Q: The target is archaeal ribonuclease P protein component 2: MILPSSRHKKRYIYFEVISDEKVFKDEVKKGIYDTALRFLGEDGFSKAGIQIVNDNIIRVDSQYKDTMIAVLSLVRRIGEKQIVINTLKTSGSIKKLAKNEVLKKDGKRFSQ

The starting antibody Fv, numbered sequentially along each chain: VH: QVQLQESGPGLVAPSQSLSITCTVSGFSLTSAYDNWVRQPPGKGLEWLGMIYLFGTTRYNSALKSRLSISKDNSKSQVFLKMNSLHTDDTARYYCAREYDDDPMYWGQGTTLTVSS VL: DIVLTQSPASLSASVGETVTITCRASGNVKKYVAWYQQKQGKSPQLLVYSTSKLADGVPSRFSGSGSGTQYSLKINSLQPEDFGSYYCQHLKKAPYTFGGGTKLEIK

Here is the predicted structure of the unmutated complex.
């Protein structure tokens, strides 16, 4: 028996879309929802509590976090455009998602 | 209200390196992609590159070997580095943050002069 | 890389006239085109995005159109505050190059 509190917790998934061609945010949103519906079915989709809360953050019920990361990895094309969705961080809080280090080009840290 | 402010060295000798910082204020928790653009005196705009939320970059093809863009999200800062400066790199350098998929919020720019 | 050829390079017109600035791309940019206004000594400001959508606060006398490789910015009933430089930019695929610019002078 799963405790009610663990079933209702939310997780936030930071993602970004990498593509050679421009893909508009509305197209990304539609592609993610369509893929999620296809792989979860209507019942699973409804239970997952999927909400794109901004351009780069998805909120889901915590039980579906790993499933949603898998769904995102399956979004490989929007229309004729090839894409990759990177899922870089997850958190129980939207505020905890943005942290820290200057990201490096080629693995070397730049000084300020 | 999003505001951007560029800061850099002003004057640099040829063959040296440039480092410019863009500080972003008035933010949303939702991140946007940041662009670097330069404008030589009396000339047009030249796109230099951009950085995605988590550090993936795209660069101007002609300048790619000399450019590096990075960011520190905890400080709301974006950095432009350019090596092996020429006098032709003299320009005003802007950072610009996207809104609705296009650069909407521009800083005032900072002038770089490359001279002996 | 997609090159944008912007014309004319300079243009003189009177207040009240209608002007059109064109931007031709070396490849299909699928309507991912933006237009910017830059007044002397100021930063560029977004006018039009996605070919024809006006940025917030831009007067309706500005309009954008086009498809494929051919795009235009039209300014109806030119006002004194419209002088300055205008740039197109494509956002189809990096590098996101700009056109060479059009300097608009009011007679």
């Amino acid at each position: 028996m799963i405790l009610p509190s663990s079933r209702h917790k939310k997780r936030y998934i930071y993602f970004e879309v990498i593509s050679d061609e421009k893909v508009f945010k509305d197209e990304v949103k539609k592609g993610i929802y369509d893929t999620a519906l296809r792989f979860l079915g209507e019942d699973g989709f409804s239970k997952a509590g999927i909400q794109i809360v901004n351009d780069n953050i998805i909120r889901v019920d915590s039980q579906y976090k790993d499933t949603m990361i898998a769904v995102l990895s399956l979004v490989r094309r929007i229309g004729e455009k090839q894409i990759v969705i990177n899922t870089l961080k997850t958190s129980g809080s939207i505020k905890k998602l943005a942290k820290n280090e200057v990201l490096k080009k080629d693995g070397k840290r730049f000084s300020q | 209200q999003v505001q951007l402010q560029e800061s850099g060295p002003g004057l640099v000798a040829p063959s040296q390196s440039l480092s410019i910082t863009c500080t972003v204020s008035g933010f949303s928790l939702t991140s946007a992609y940041d662009n670097w653009v330069r404008q030589p005196p009396g000339k047009g705009l030249e796109w230099l590159g951009m950085i995605y939320l988590f550090g993936t970059t795209r660069y101007n093809s002609a300048l790619k070997s000399r450019l590096s863009i990075s960011k520190d999200n905890s400080k709301s800062q974006v950095f432009l580095k350019m090596n092996s400066l020429h006098t032709d790199d003299t320009a005003r350098y802007y950072c610009a943050r996207e809104y609705d998929d296009d650069p909407m919020y521009w800083g005032q720019g900072t002038t770089l002069t490359v001279s002996s | 890389d997609i090159v944008l050829t912007q014309s004319p390079a300079s243009l003189s017109a009177s207040v009240g006239e209608t002007v059109t600035i064109t931007c031709r791309a070396s490849g299909n940019v699928k309507k991912y085109v933006a237009w910017y206004q830059q007044k002397q000594g100021k930063s560029p400001q977004l006018l039009v995005y996605s070919t024809s959508k006006l940025a917030d606060g831009v007067p309706s006398r500005f309009s954008g159109s086009g498809s494929g490789t051919q795009y235009s910015l039209k300014i109806n009933s030119l006002q004194p505050e419209d002088f300055g430089s205008y740039y197109c930019q494509h956002l189809k695929k990096a590098p996101y190059t700009f056109g060479g610019g059009t300097k608009l002078e009011i007679k």

All structures and outcomes here are computed rather than measured, with each effect drawn from comparing how well the predicted interfaces score.

What does heavy-chain Y52R/R58K with light-chain S50N do?

A: Heavy-chain Y52 rests against target E16 and I18. Heavy-chain R58 grazes target I18 and S19, and light-chain S50 grazes target F24. The candidate ranks worse than the start, with no reliable placement on the target. Losing the tyrosine ring is a plausible cause, since it has the firmest contacts of the three.

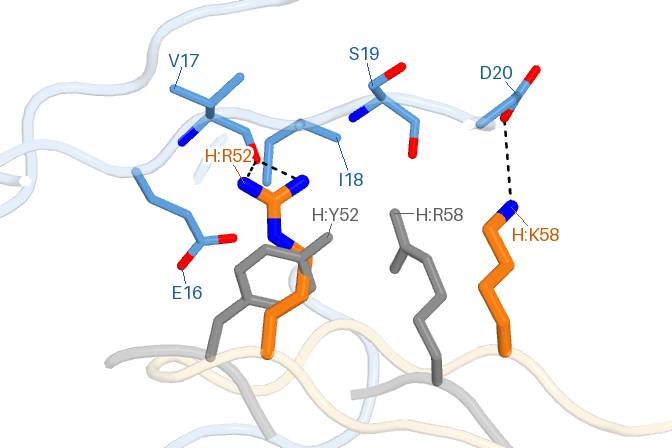
Heavy-chain Y52R/R58K near target E16, I18 and S19, with old side chains gray, new ones orange and target residues blue. Throughout, dashed lines are the polar contacts of just the one model drawn; the description keeps to bonds found in a majority of the models.

Q: And heavy-chain F54M/Y59W/D101Y?

A: F54 lies against target Y14, E16 and L88, with a backbone hydrogen bond to E16. Y59 has no lasting contact, while D101 meets target K22, F24 and K25. The ranking is about level, so the start stays. In a shifted pose, M54 keeps target E16 and L88 but loses Y14 and the hydrogen bond, and Y101 still reaches F24 and K25. New contacts from heavy-chain L53 and light-chain Y32 may compensate.

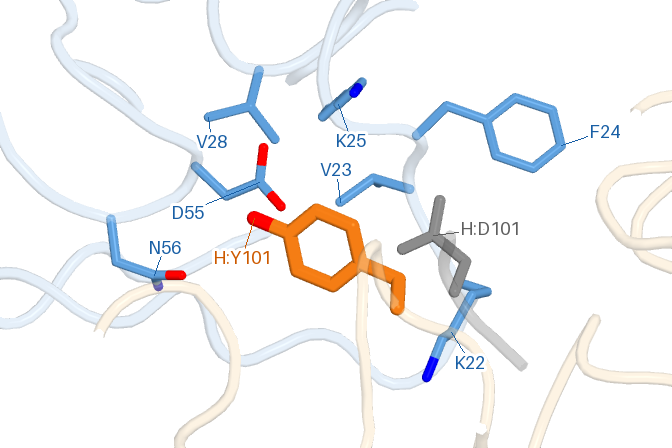
Heavy-chain D101Y near target K22, F24 and K25.

Q: What about heavy-chain Y52G/G55A/Y59E?

A: Only Y52, on target E16 and I18, has steady contacts to lose. This candidate is inferior by the score and cannot be placed with confidence. Glycine removes the whole side chain, probably leaving target I18 less covered, though the other substitutions may contribute.

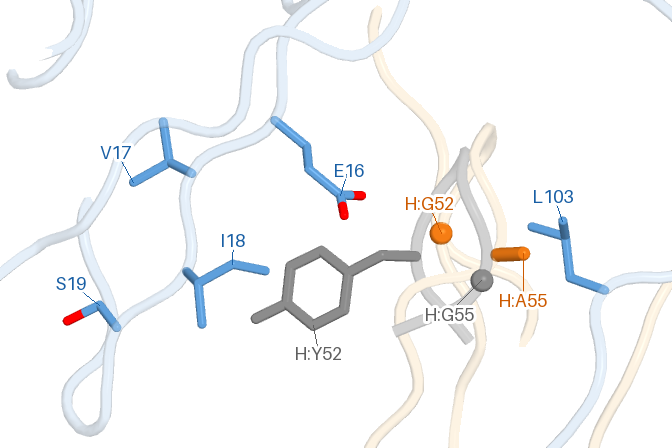
Heavy-chain Y52G/G55A on the earlier pose, near target E16 and I18.

Q: What does heavy-chain D101N do alone?

A: This CDR-H3 aspartate touches target K22, F24 and K25, and its backbone hydrogen-bonds to K22. The score is essentially unchanged, and the start is kept. The pose moves and N101 retains only target F24, suggesting that the negative charge is dispensable despite the nearby lysines.

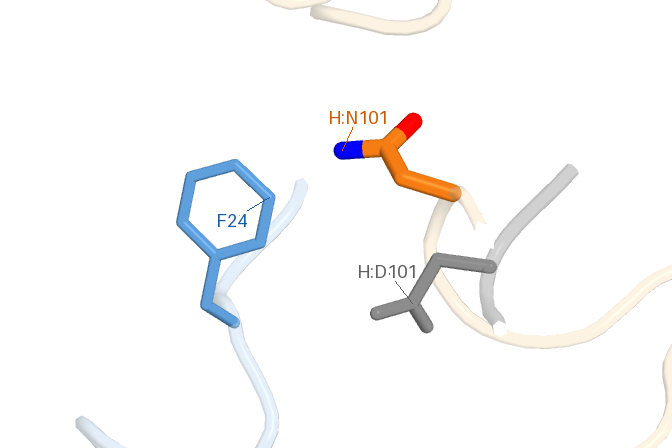
Heavy-chain D101N beside target F24.

Q: How about heavy-chain Y52N/E98D with light-chain L91S?

A: Heavy-chain Y52 covers target E16 and I18, while the other two only brush target K22. The candidate ranks worse, and its position on the target is uncertain. All three side chains get smaller, but asparagine seems a particularly poor substitute for a ring lying on isoleucine.

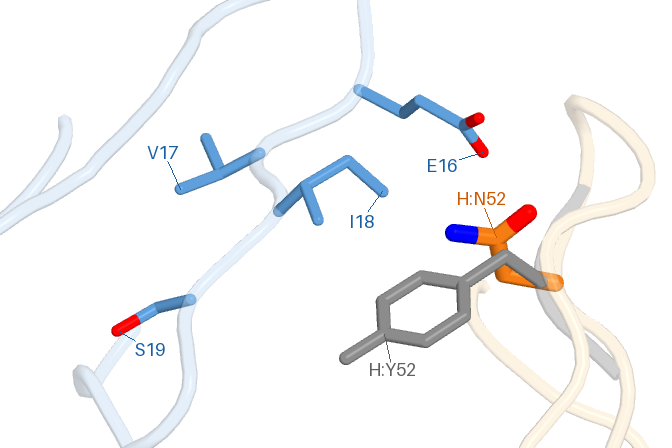
Heavy-chain Y52N on the earlier pose, near target E16 and I18.

Q: What happens with heavy-chain T30D?

A: T30, in CDR-H1, just reaches target N54. The candidate ranks about the same and is not kept. D30 sits more firmly against target N54, but the pose shifts and light-chain Y32 loses its contact with target K22, so gain and loss may cancel.

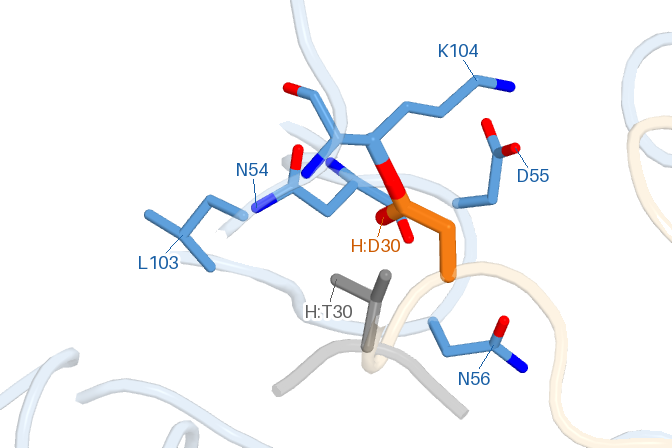
Heavy-chain T30D near target N54, D55 and N56.

Q: And heavy-chain L29V with light-chain Y32D/Y96F?

A: Heavy-chain L29 skims target Y14 and I94, and light-chain Y96 skims target K22. Light-chain Y32 leans on target K22 and F24 and hydrogen-bonds to K81. By the score this is inferior, and no dependable pose emerges. A short, charged aspartate probably cannot replace the tyrosine's broad surface, though that substitution is not isolated.

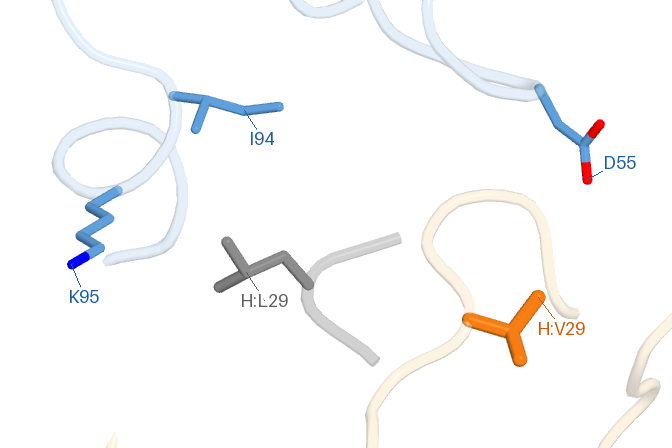
Heavy-chain L29V on the earlier pose, near target I94 and K95.

Q: What of heavy-chain R58Y/Y59W with light-chain K93N?

A: Heavy-chain R58 lightly touches target I18 and S19, and heavy-chain Y59 has no steady partner. Light-chain K93 lies along target D20 and E21. The candidate ranks worse, without a trustworthy pose. Removing two positive charges near an acidic target loop could be responsible.

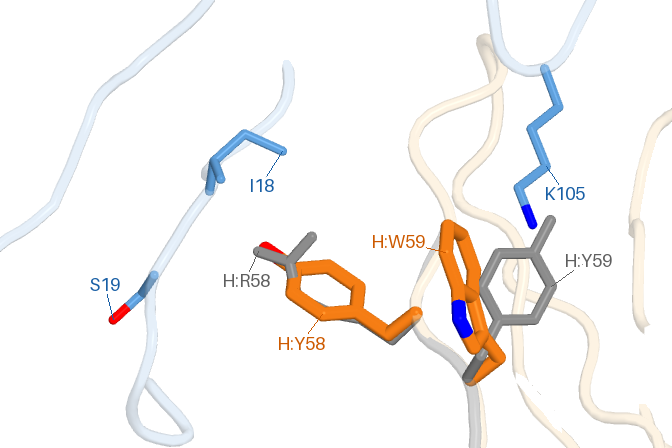
Heavy-chain R58Y/Y59W on the earlier pose, near target I18 and S19.

Q: What does light-chain A94L do?

A: A94, in CDR-L3, makes only glancing contact with target D20. The candidate is superior by the score and becomes the best design so far. L94 presses against target D20, and their backbones form a hydrogen bond. The larger side chain probably helps seat the two loops together.

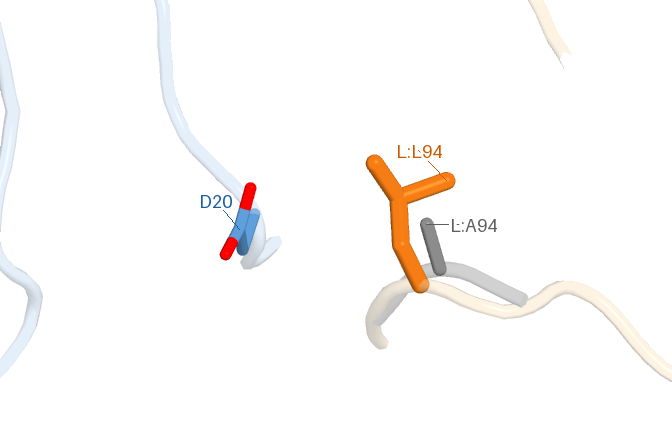
Light-chain A94L beside target D20.

Q: From there, what about heavy-chain G55D with light-chain L94A/Y96W?

A: Light-chain L94 holds target D20 through its side chain and backbone, while the other two have no steady contacts. This ranks worse than the best design so far. The pose shifts, A94 only grazes target D20, and neither heavy-chain D55 nor light-chain W96 finds a partner. Losing the leucine is the likeliest explanation.

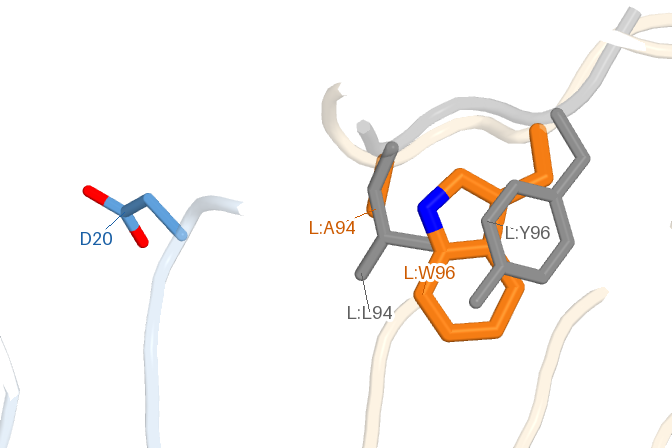
Light-chain L94A/Y96W near target D20.

Q: And heavy-chain G26D/D101E with light-chain L94N?

A: Heavy-chain G26 has no lasting contact, heavy-chain D101 now touches target F24 and K25, and light-chain L94 engages target D20. The result is inferior by the score. Light-chain N94 keeps the backbone bond but loses the packing, hinting that the bond alone is insufficient. However, the pose also moves, heavy-chain E101 loses target K25, and heavy-chain L53 loses its backbone bond to target E16.

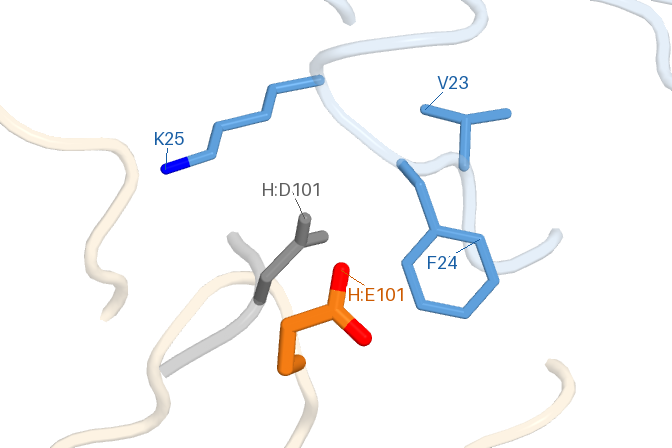
Heavy-chain D101E near target F24 and K25.

Q: How does light-chain Y32R fare?

A: Y32 rests on target K22 and F24. The ranking hardly moves, so tyrosine stays. R32 preserves both contacts, hydrogen-bonds to the target's K22 backbone and forms a salt bridge with target E27. It also brings positive charge close to target K81, which may offset those gains.

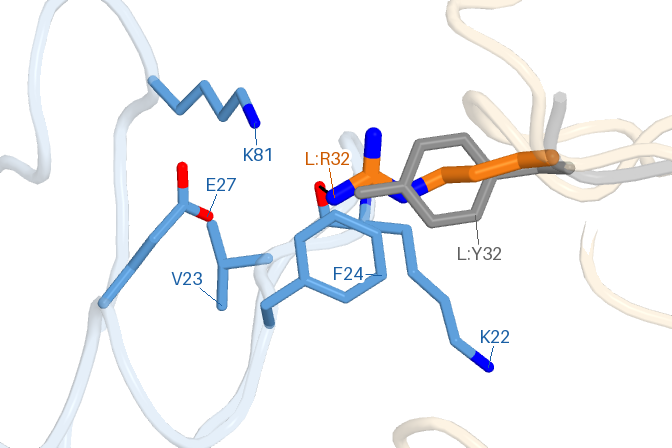
Light-chain Y32R among target K22, F24, E27 and K81.

Q: What about heavy-chain L53P/D101F with light-chain Y32L?

A: Heavy-chain L53 touches target Y14, and its backbone bonds to target E16. Heavy-chain D101 meets target F24 and K25, and light-chain Y32 meets target K22 and F24. The candidate ranks worse. In the shifted pose, heavy-chain F101 lies against target K22, V23 and F24, and light-chain L32 keeps the tyrosine's partners. Heavy-chain P53 merely brushes target E16, and proline's lack of a backbone NH and its rigidity may fit poorly beside this strand.

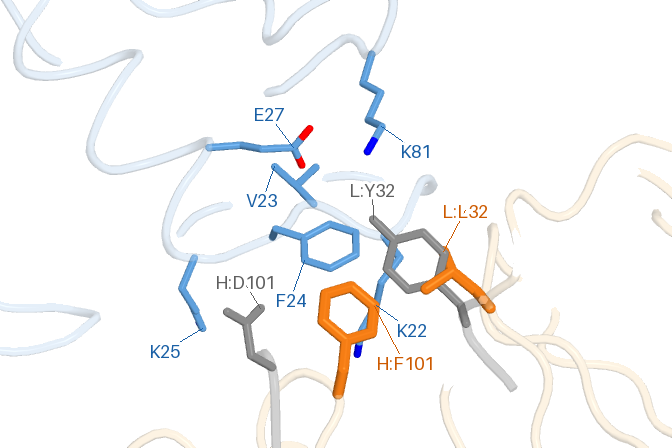
Heavy-chain D101F and light-chain Y32L near target K22, V23 and F24.

Q: And heavy-chain Y33K/L53A/Y99E?

A: Y33 grazes target V17 and Y99 grazes target K22, while L53 has its contact with target Y14 and backbone bond to E16. This ranks better and becomes the best design so far. The contacts do not explain why: K33 sits near the like charge of target K22, and A53 and E99 make only faint contact with target E16 and K22, respectively. The pose shifts, so shedding bulk may allow a better fit.

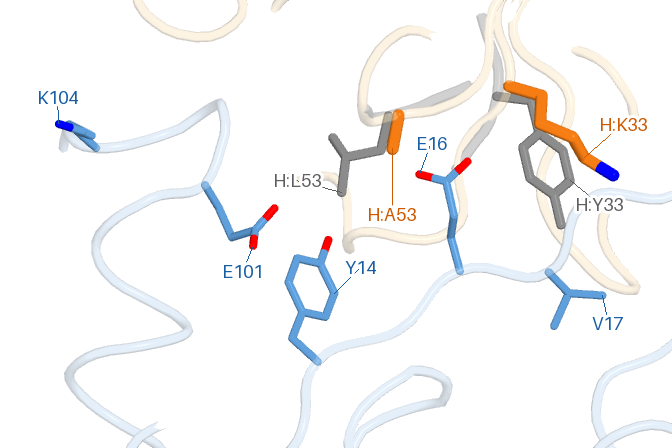
Heavy-chain Y33K/L53A near target Y14, E16 and V17.

Q: What does heavy-chain D34V/P103M with light-chain K92L do?

A: Neither heavy-chain residue has a steady contact. Light-chain K92 forms a salt bridge with target E21 and a backbone bond with target K22. The candidate is superior by the score, and all three substitutions carry forward.

Light-chain L92 keeps the backbone bond and lies against target E21, whose salt bridge passes to light-chain K30, although that lysine also nears target K81. As the pose shifts, heavy-chain M103 reaches target K108 and heavy-chain F54 gains target N86. Heavy-chain V34 remains out of contact. The added packing may help, but no single substitution can take the credit.

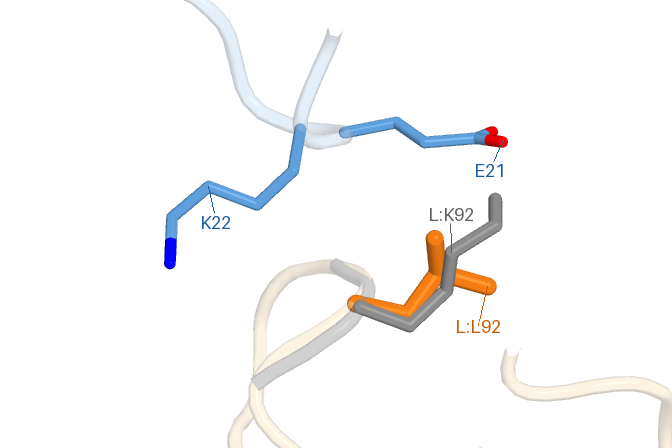
Light-chain K92L beside target E21 and K22.

Q: What about heavy-chain D102G with light-chain L92K/L94A?

A: Heavy-chain D102 skims target K22, while the light-chain leucines engage target D20, E21 and K22. It ranks worse than the best design so far. Light-chain K92 regains its salt bridge, but light-chain A94 gives up the hold on target D20, and heavy-chain G102 has no stable contact. The pose shifts, breaking backbone bonds from heavy-chain T30 to target Y14 and light-chain L91 to target K22. The salt bridge apparently cannot make up for these losses.

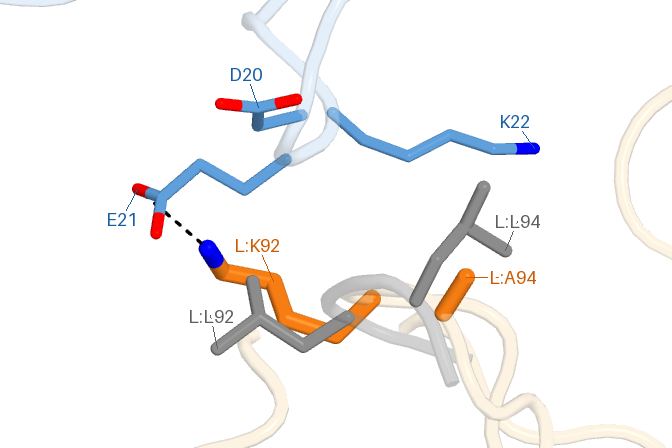
Light-chain L92K/L94A along target D20, E21 and K22.

Q: And heavy-chain Y52Q/D100L with light-chain Y32L?

A: Heavy-chain Y52 covers target E16 and I18 and now hydrogen-bonds to the target's S19 backbone. Heavy-chain D100 forms a salt bridge with target K104, and light-chain Y32 touches target K22. The candidate ranks far worse and has no credible pose. Removing two rings and a charge pair together probably costs too much, though their shares cannot be separated.

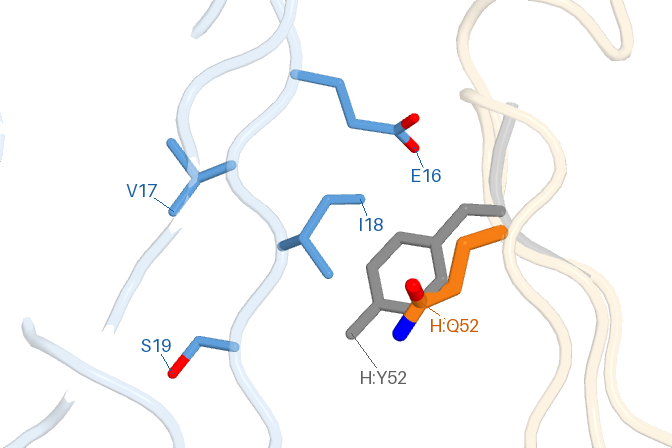
Heavy-chain Y52Q on the earlier pose, near target E16, I18 and S19.

Q: What does heavy-chain Y52H do alone?

A: The tyrosine contacts target E16, I18 and S19. The score is comparable, so Y52 stays. In a shifted pose, H52 keeps only target I18, and light-chain L91 loses its backbone bond to target K22. A ring against I18 may be what matters most, since every candidate without one here loses its pose, though each carries other substitutions too.

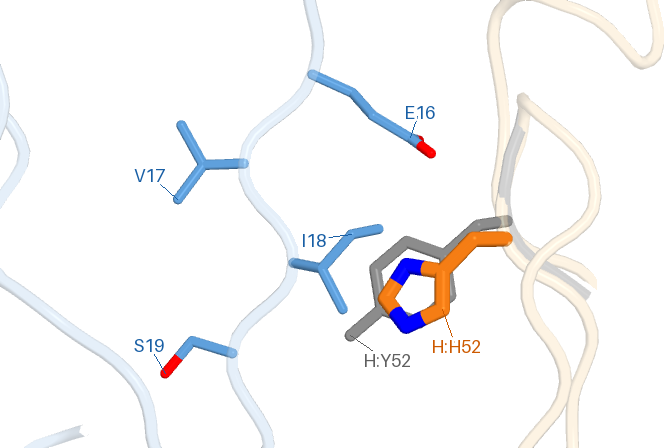
Heavy-chain Y52H near target E16, I18 and S19.

Q: Which design is best overall?

A: The one carrying heavy-chain Y33K/D34V/L53A/Y99E/P103M and light-chain K92L/A94L. It ranks far better than the start, with moderate confidence in its predicted interface.

Its sequence is: VH: QVQLQESGPGLVAPSQSLSITCTVSGFSLTSAKVNWVRQPPGKGLEWLGMIYAFGTTRYNSALKSRLSISKDNSKSQVFLKMNSLHTDDTARYYCAREEDDDMMYWGQGTTLTVSS VL: DIVLTQSPASLSASVGETVTITCRASGNVKKYVAWYQQKQGKSPQLLVYSTSKLADGVPSRFSGSGSGTQYSLKINSLQPEDFGSYYCQHLLKLPYTFGGGTKLEIK

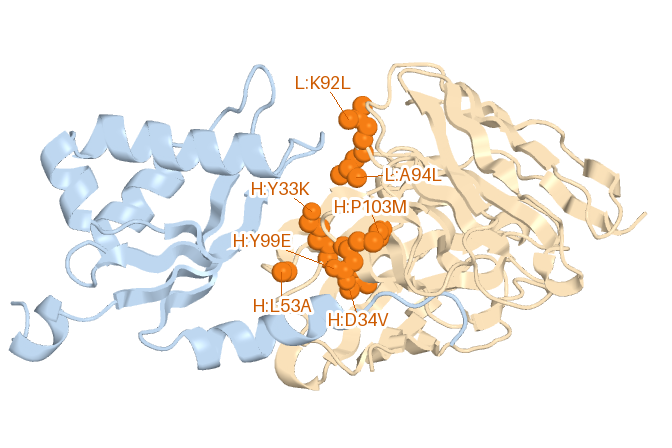
The final complex, with the target pale blue, the binder pale orange and the substituted side chains as orange spheres.

Q: What does this target want from a binder?

A: The predictions favor CDR-H2 lying along the target's Y14–I18 strand, with an aromatic ring at heavy-chain 52 against target I18. Heavy-chain A53 and F54 make backbone bonds to target E16, and F54 also covers target N86–L88.

They also favor CDR-L3 pairing its backbone with the target's D20–K22 loop. Leucine at light-chain 94 is the only gain shown in isolation, and leucine also suits light-chain 92. Light-chain 32 accepts a large tyrosine or arginine against target K22.

The modelled salt bridges join heavy-chain R58, E98 and D100 to target D20, K22 and K104, respectively, and light-chain K30 to target E21. Extra charge pairs do not reliably help, and heavy-chain 101 need not be charged.

Judging mostly from combined substitutions, the predictions argue against non-aromatic residues at heavy-chain 52, proline at heavy-chain 53, aspartate or leucine at light-chain 32, and alanine or asparagine at light-chain 94.